# Substitutions in a nanobody directed at a Eubacteriales helix-turn-helix domain protein

A leucine in the target's N-terminal loop stands out in the binding site, touched by side chains from all three complementarity-determining regions (CDRs) of the starting nanobody. The target is a helix-turn-helix domain protein from Eubacteriales, and its sequence may cover a single domain.

Target sequence: MSQSALTFGNFINKKRKIKGITQKNVADALGVTTVYVCDIEKNRRYPPTKGDMLSKLAKILTLNEDEKNILYDLAGSDKGCAPPDLTEYIMSSDIIRTALRTAKKKATTDDWQQFIDNLHKK

Starting binder: DVQLVESGGGLVQAGGSLGLSCAASGTISGFYPMGWYRQAPGKQREMVATSYTADFTDYADSAKGRFTISRDNAKNTVYLQMNSLKPEDTAVYYCNYQELGIRGKWKDYWGQGTQVTVSS

All complexes of target and binder are modeled, and the outcomes drawn from them are predictions rather than measurements. Residues are numbered sequentially along each chain, with no antibody numbering scheme.

The leucine, L6, belongs to a loop spanning target residues M1 to L6. The site also takes in helical surfaces at N10 to I18, D66 to D78 and T109 to I116, and a loop at G80 and C81. Every substitution is in the binder, and each mutant is compared with the parent sequence, meaning the best design up to that point.

(1) With G101M in CDR3, predicted binding to the target goes up. The glycine offers only a backbone hydrogen bond to target S77. Methionine keeps that bond and lays its flexible, nonpolar side chain against target M1, while binder R103 gains a backbone hydrogen bond to S77. Added packing at no cost to the backbone interaction probably explains the gain. G101M enters the parent sequence.

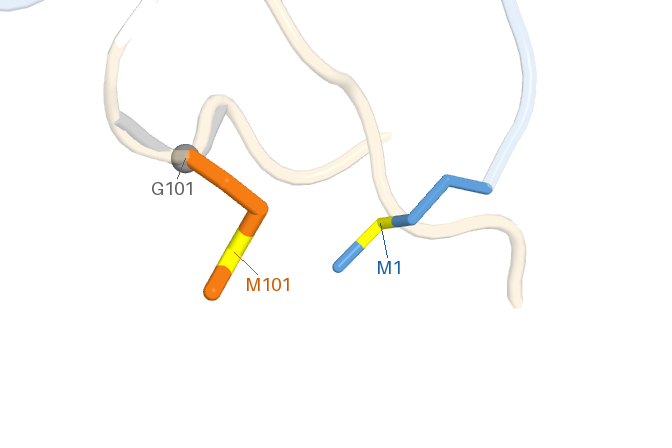
G101M beside target M1, with the old residue in gray, the new side chain in orange and the target in blue. Here and below, any dashes link polar atoms that lie close in one sampled model; the discussion ignores those that don't recur across predictions.

(2) The I102T mutant is expected to bind about as well as the parent sequence. Isoleucine at this CDR3 position rests against target G80, whereas the smaller, polar threonine only grazes S77 and G80. Elsewhere, binder T27 gains contacts with target Q113 and I116. Either the G80 contact is worth little or these gains offset it, and I102 stays.

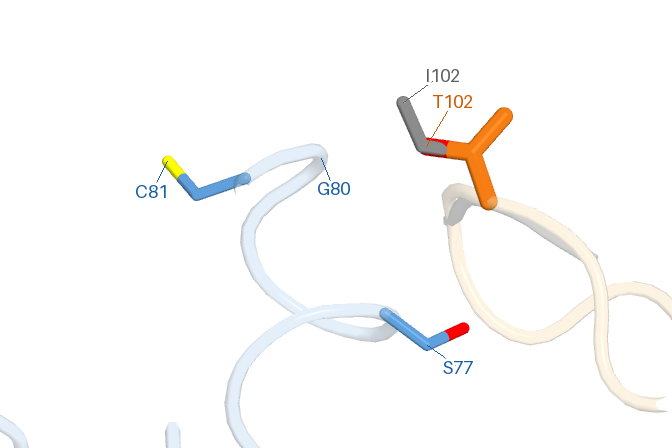
I102T with target S77, G80 and C81.

(3) For F56L in CDR2, modeled affinity shows no real departure from the parent sequence. Phenylalanine lies against target L6 and K14, while leucine keeps K14 and trades L6 for the helical F11 and I18. Other contacts shift in both directions, including loss of the one between binder P33 and L6. One hydrophobic patch appears to stand in for another, and the substitution is not kept.

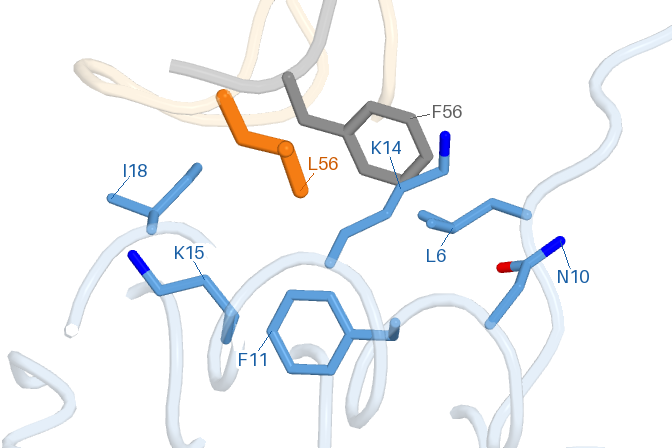
F56L with target L6, N10, F11, K14, K15 and I18.

(4) With G26I in CDR1, predicted binding stays put. The glycine has no lasting contact with the target, and isoleucine reaches target T109. Binder T27 and Y32 also add contacts with target Q113 and D73, respectively. These additions do not account for the unchanged result, and G26 is retained.

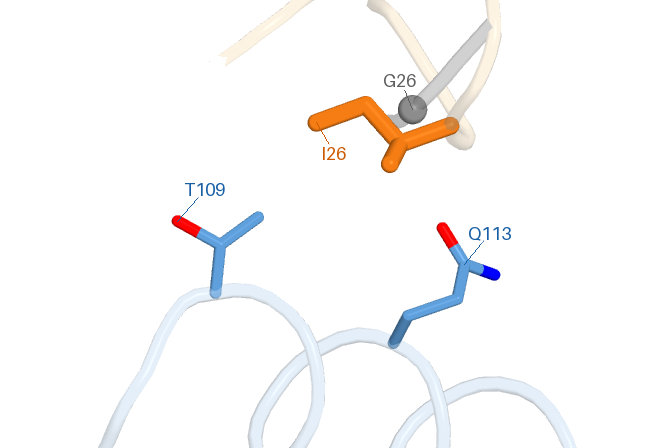
G26I with target T109 and Q113.

(5) The F31V/I102L mutant is predicted to bind much as the parent sequence does. In CDR1, valine holds on to target D66 and I70 but lacks the phenylalanine's contact with N69, and neighboring binder Y32 picks up I70. Leucine at 102 meets target G80 as isoleucine does. Both positions remain nonpolar and preserve most of their packing, which may be why little changes. Neither substitution is carried forward.

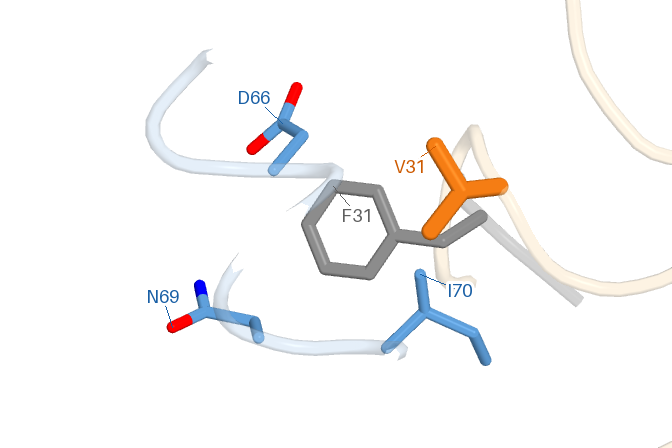
F31V with target D66, N69 and I70.

(6) For Y52S in CDR2, computed affinity declines from that of the parent sequence. The tyrosine covers target A5 and L6, but serine makes only glancing contact with L6. Binder Y32 gains a contact with L6, and F31 loses target N69. The likely cost is the removal of a broad ring from a nonpolar stretch of the loop, and Y52 stays.

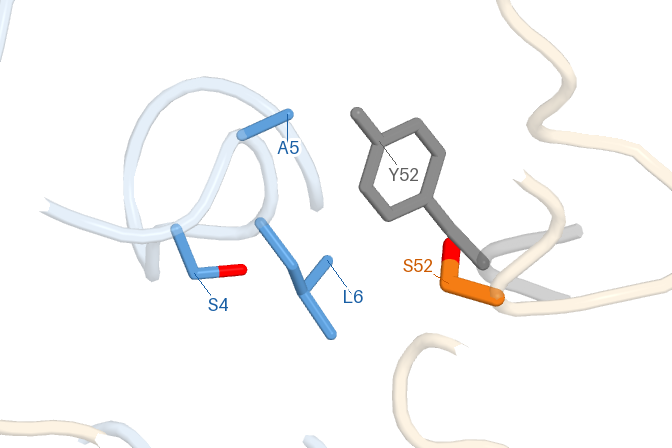
Y52S with target S4, A5 and L6.

(7) The F31L/F56V mutant is expected to bind less tightly than the parent sequence. Leucine at 31 keeps target D66 and I70 and gives up N69. Valine at 56 keeps target K14 but exchanges L6 for I18, which binder D55 no longer touches. Valine may be too short to replace the ring, although this pair alone cannot assign the loss to either substitution. Both are dropped.

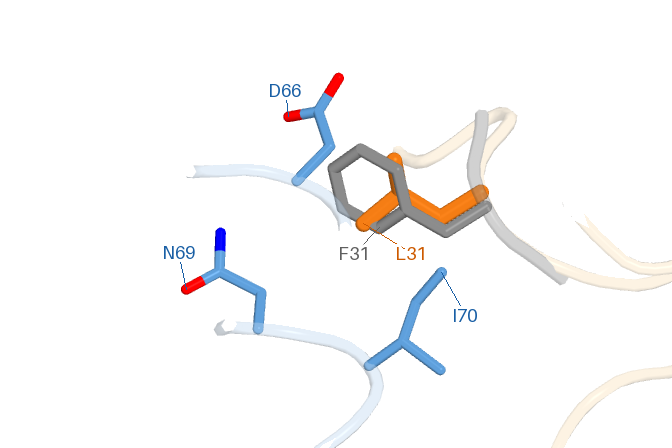
F31L with target D66, N69 and I70.

(8) With I102L/W106Y in CDR3, predicted binding holds roughly level. Position 102 still meets target G80. The tryptophan spans target Q3, S4, L6 and L74 and shares a backbone hydrogen bond with S2, whereas tyrosine settles against A5 and L6 and hydrogen bonds to the L6 backbone. Binder Q98 and D108 lose their bonds to target S4 and S2. A different aromatic hold on the loop seems to compensate, and the parent sequence is unchanged.

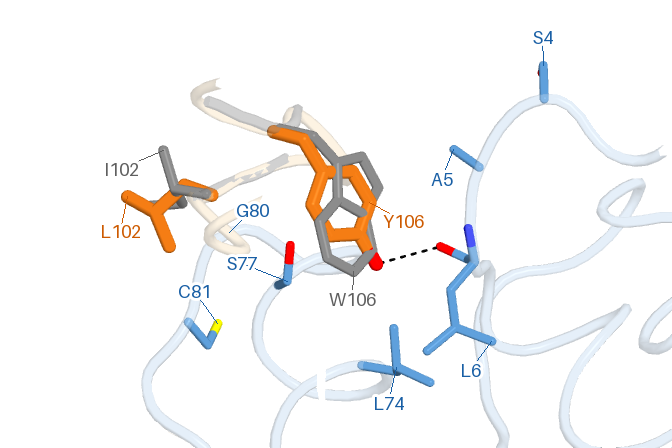
W106Y and I102L with target S4, A5, L6, L74, S77, G80 and C81.

(9) For T27L/W106N, modeled affinity falls far below that of the parent sequence. In CDR1, leucine replaces the threonine's hydrogen bond to target Q113 with a contact to T109. Asparagine at 106 forfeits the tryptophan's hold on the N-terminal loop and L74, merely brushing target A5, and the Q98 and D108 hydrogen bonds again disappear. Loss of the aromatic surface is a plausible main cause, but T27L may contribute. Neither is kept.

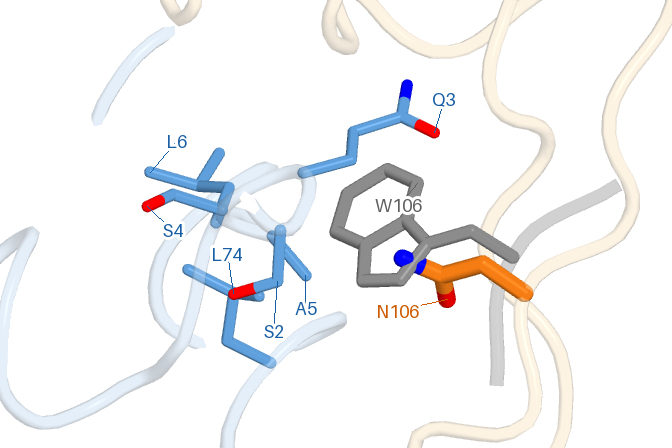
W106N with target S2, Q3, S4, A5, L6 and L74.

(10) The F31L mutant is predicted to bind about as tightly as the parent sequence. Leucine retains target D66 and I70 and loses N69, while binder Y32 gains packing against target I70 and D73. The ring at 31 therefore looks dispensable. By comparison, the decline in mutant 7 points to F56V, either alone or in combination with F31L. The parent sequence stays as it is.

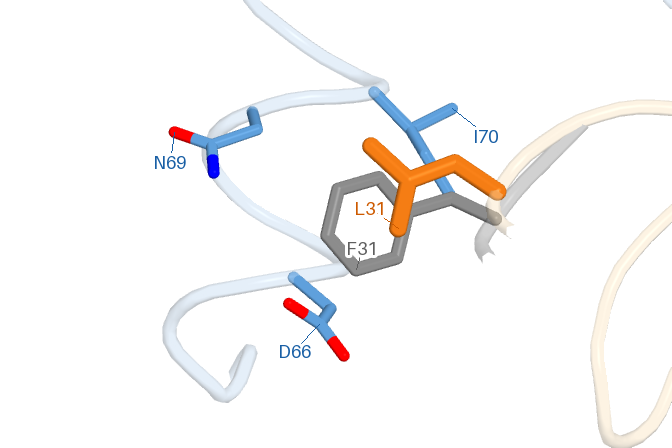
F31L beside target D66, N69 and I70.

(11) With F31I/F56W, predicted binding to the target rises. Isoleucine maintains the phenylalanine's contacts with target D66, N69 and I70. Tryptophan at 56 keeps target L6 and K14 and adds A5 and N10, bridging the loop and the adjoining helix. Binder K105 gains target M1, although Y52 loses L6 and W106 loses L74. The wider ring is a reasonable explanation, but neither substitution is tested alone, so the credit belongs to the pair. Both join G101M in the parent sequence.

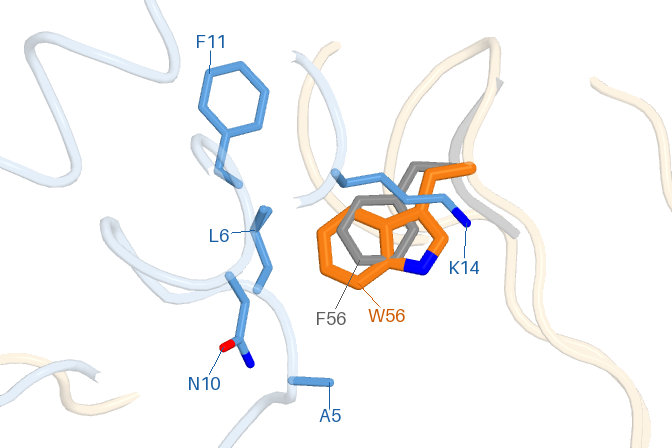
F56W with target A5, L6, N10, F11 and K14.

(12) The P33M mutant is expected to bind more weakly than the parent sequence. Proline at this CDR1 position touches target L6, and methionine reaches both L6 and S4. However, binder Q98 loses its hydrogen bond to S4, T53 loses target F11, and W56 loses target A5. Despite gains at binder T27 and Y32, replacing the rigid proline may unsettle the surrounding interface. P33 is retained.

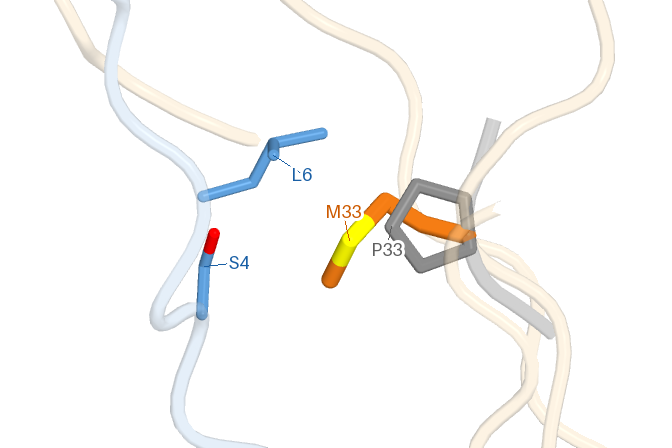
P33M with target S4 and L6.

(13) For Y52R/I102Q, computed affinity drops relative to the parent sequence. Arginine hydrogen bonds to the backbone of target A5 in place of the tyrosine's packing, and glutamine leaves target G80 to skim S77. Nearby in CDR2, T53 loses its bond to target K15, D55 loses I18, and W56 loses A5. Together with Y52S, this suggests that the ring at 52 matters, though the effect of I102Q is not separated. Both are discarded.

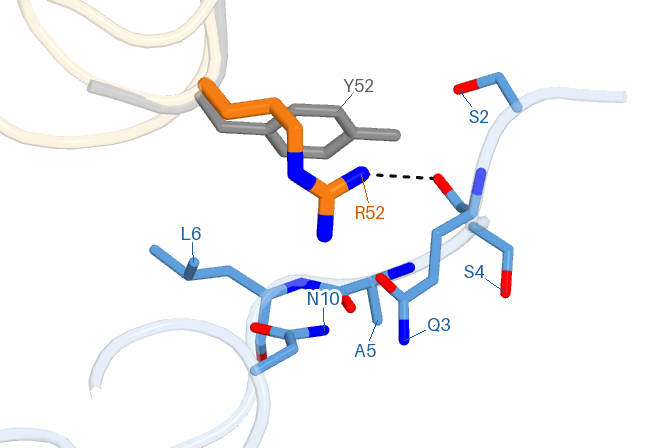
Y52R with target S2, Q3, S4, A5, L6 and N10.

(14) With Y32P/D108G, predicted binding goes down. In the parent sequence, Y32 of CDR1 lies against target D73 and hydrogen bonds to it, and D108 of CDR3 hydrogen bonds to target S2. Neither proline nor glycine has a polar side chain, and neither keeps a stable target contact. The lost bonds probably contribute, in unknown shares, and the pair is not adopted.

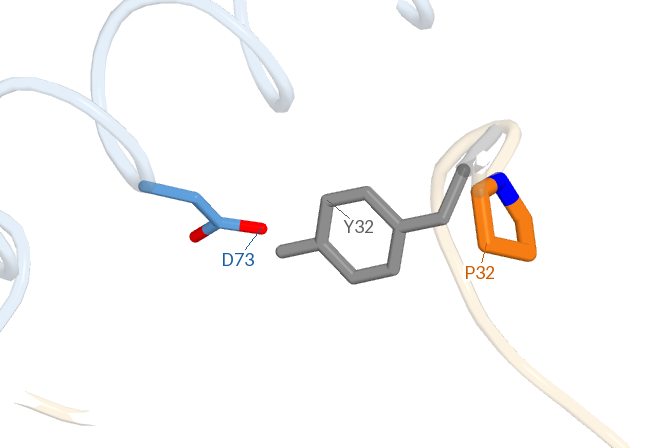
Y32P with target D73.

(15) The R103N/G104L mutant is expected to bind on a par with the parent sequence. Asparagine gives up the arginine's contact with target G80, and leucine adds packing against target S77 and D78. Both CDR3 positions preserve their backbone hydrogen bonds to S77. This segment may thus work mainly through its main chain, or the two changes may cancel. Neither is carried forward.

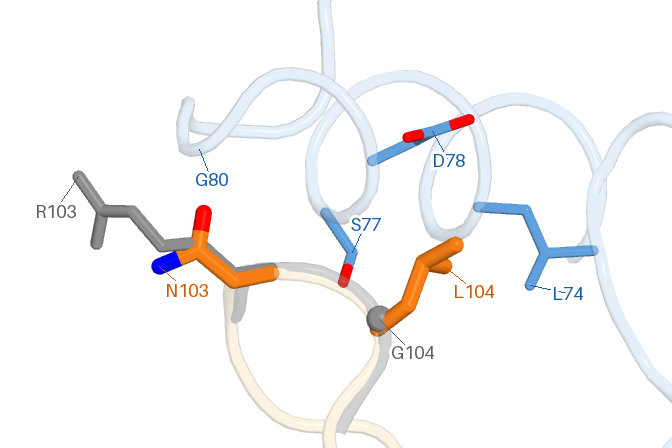
G104L and R103N with target L74, S77, D78 and G80.

(16) For P33V, modeled affinity is lower than that of the parent sequence. Valine touches target L6 as proline does, so the direct contact does not explain the result. Elsewhere, binder Y32, D55 and W56 lose packing against target D73, I18 and A5, respectively. As with P33M, the inference is that proline's constrained backbone helps to position nearby residues. P33 stays.

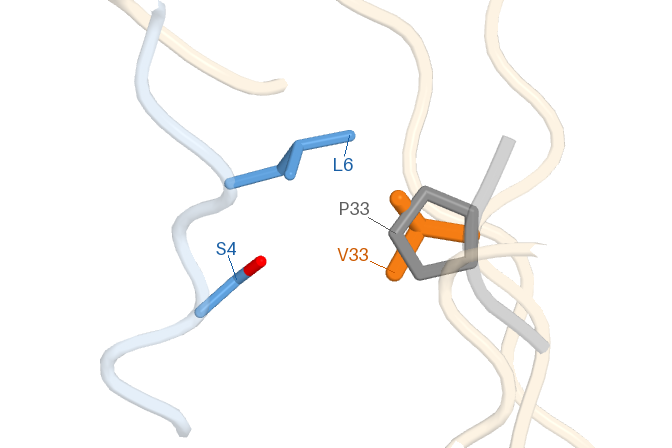
P33V with target S4 and L6.

The best design overall is mutant 11, which carries F31I/F56W/G101M. It is predicted to bind far better than the starting nanobody, and its interface is modeled with confidence.

Final binder: DVQLVESGGGLVQAGGSLGLSCAASGTISGIYPMGWYRQAPGKQREMVATSYTADWTDYADSAKGRFTISRDNAKNTVYLQMNSLKPEDTAVYYCNYQELMIRGKWKDYWGQGTQVTVSS

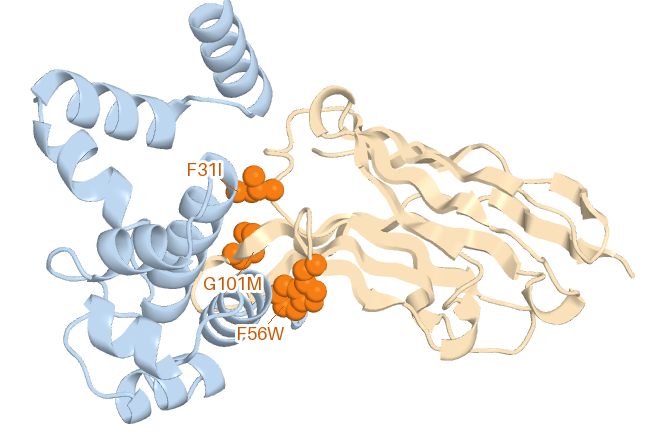
The whole final complex, with the target in pale blue, the binder in pale orange and the side chains that differ from the start as orange spheres.

The predictions favor a binder that surrounds the target's N-terminal loop, especially A5 and L6, with aromatic side chains. These are tyrosine at 52, tryptophan or tyrosine at 106, and a large residue at 56, where tryptophan paired with isoleucine at 31 does best. They also favor proline at 33 against target L6 and methionine at 101 to reach target M1. Position 31 accepts several nonpolar side chains against target D66 and I70.

Polar interactions complete the modeled interface. Binder Y32 bonds to target D73, Q98 to S4, D108 to S2, and the CDR3 backbone to S77. Binder T53 and D55 engage target K15, and L100 lies along D73, L74 and S77, although these three binder positions and Q98 are never varied. The substitutions at 26 and 102 to 104 bring no predicted gain, even where they add contacts.

The predictions argue against replacing P33, putting serine at 52, or removing the Y32 and D108 side chains together. On the evidence of paired substitutions, they also disfavor arginine at 52, valine at 56 and, most strongly, asparagine at 106 combined with leucine at 27.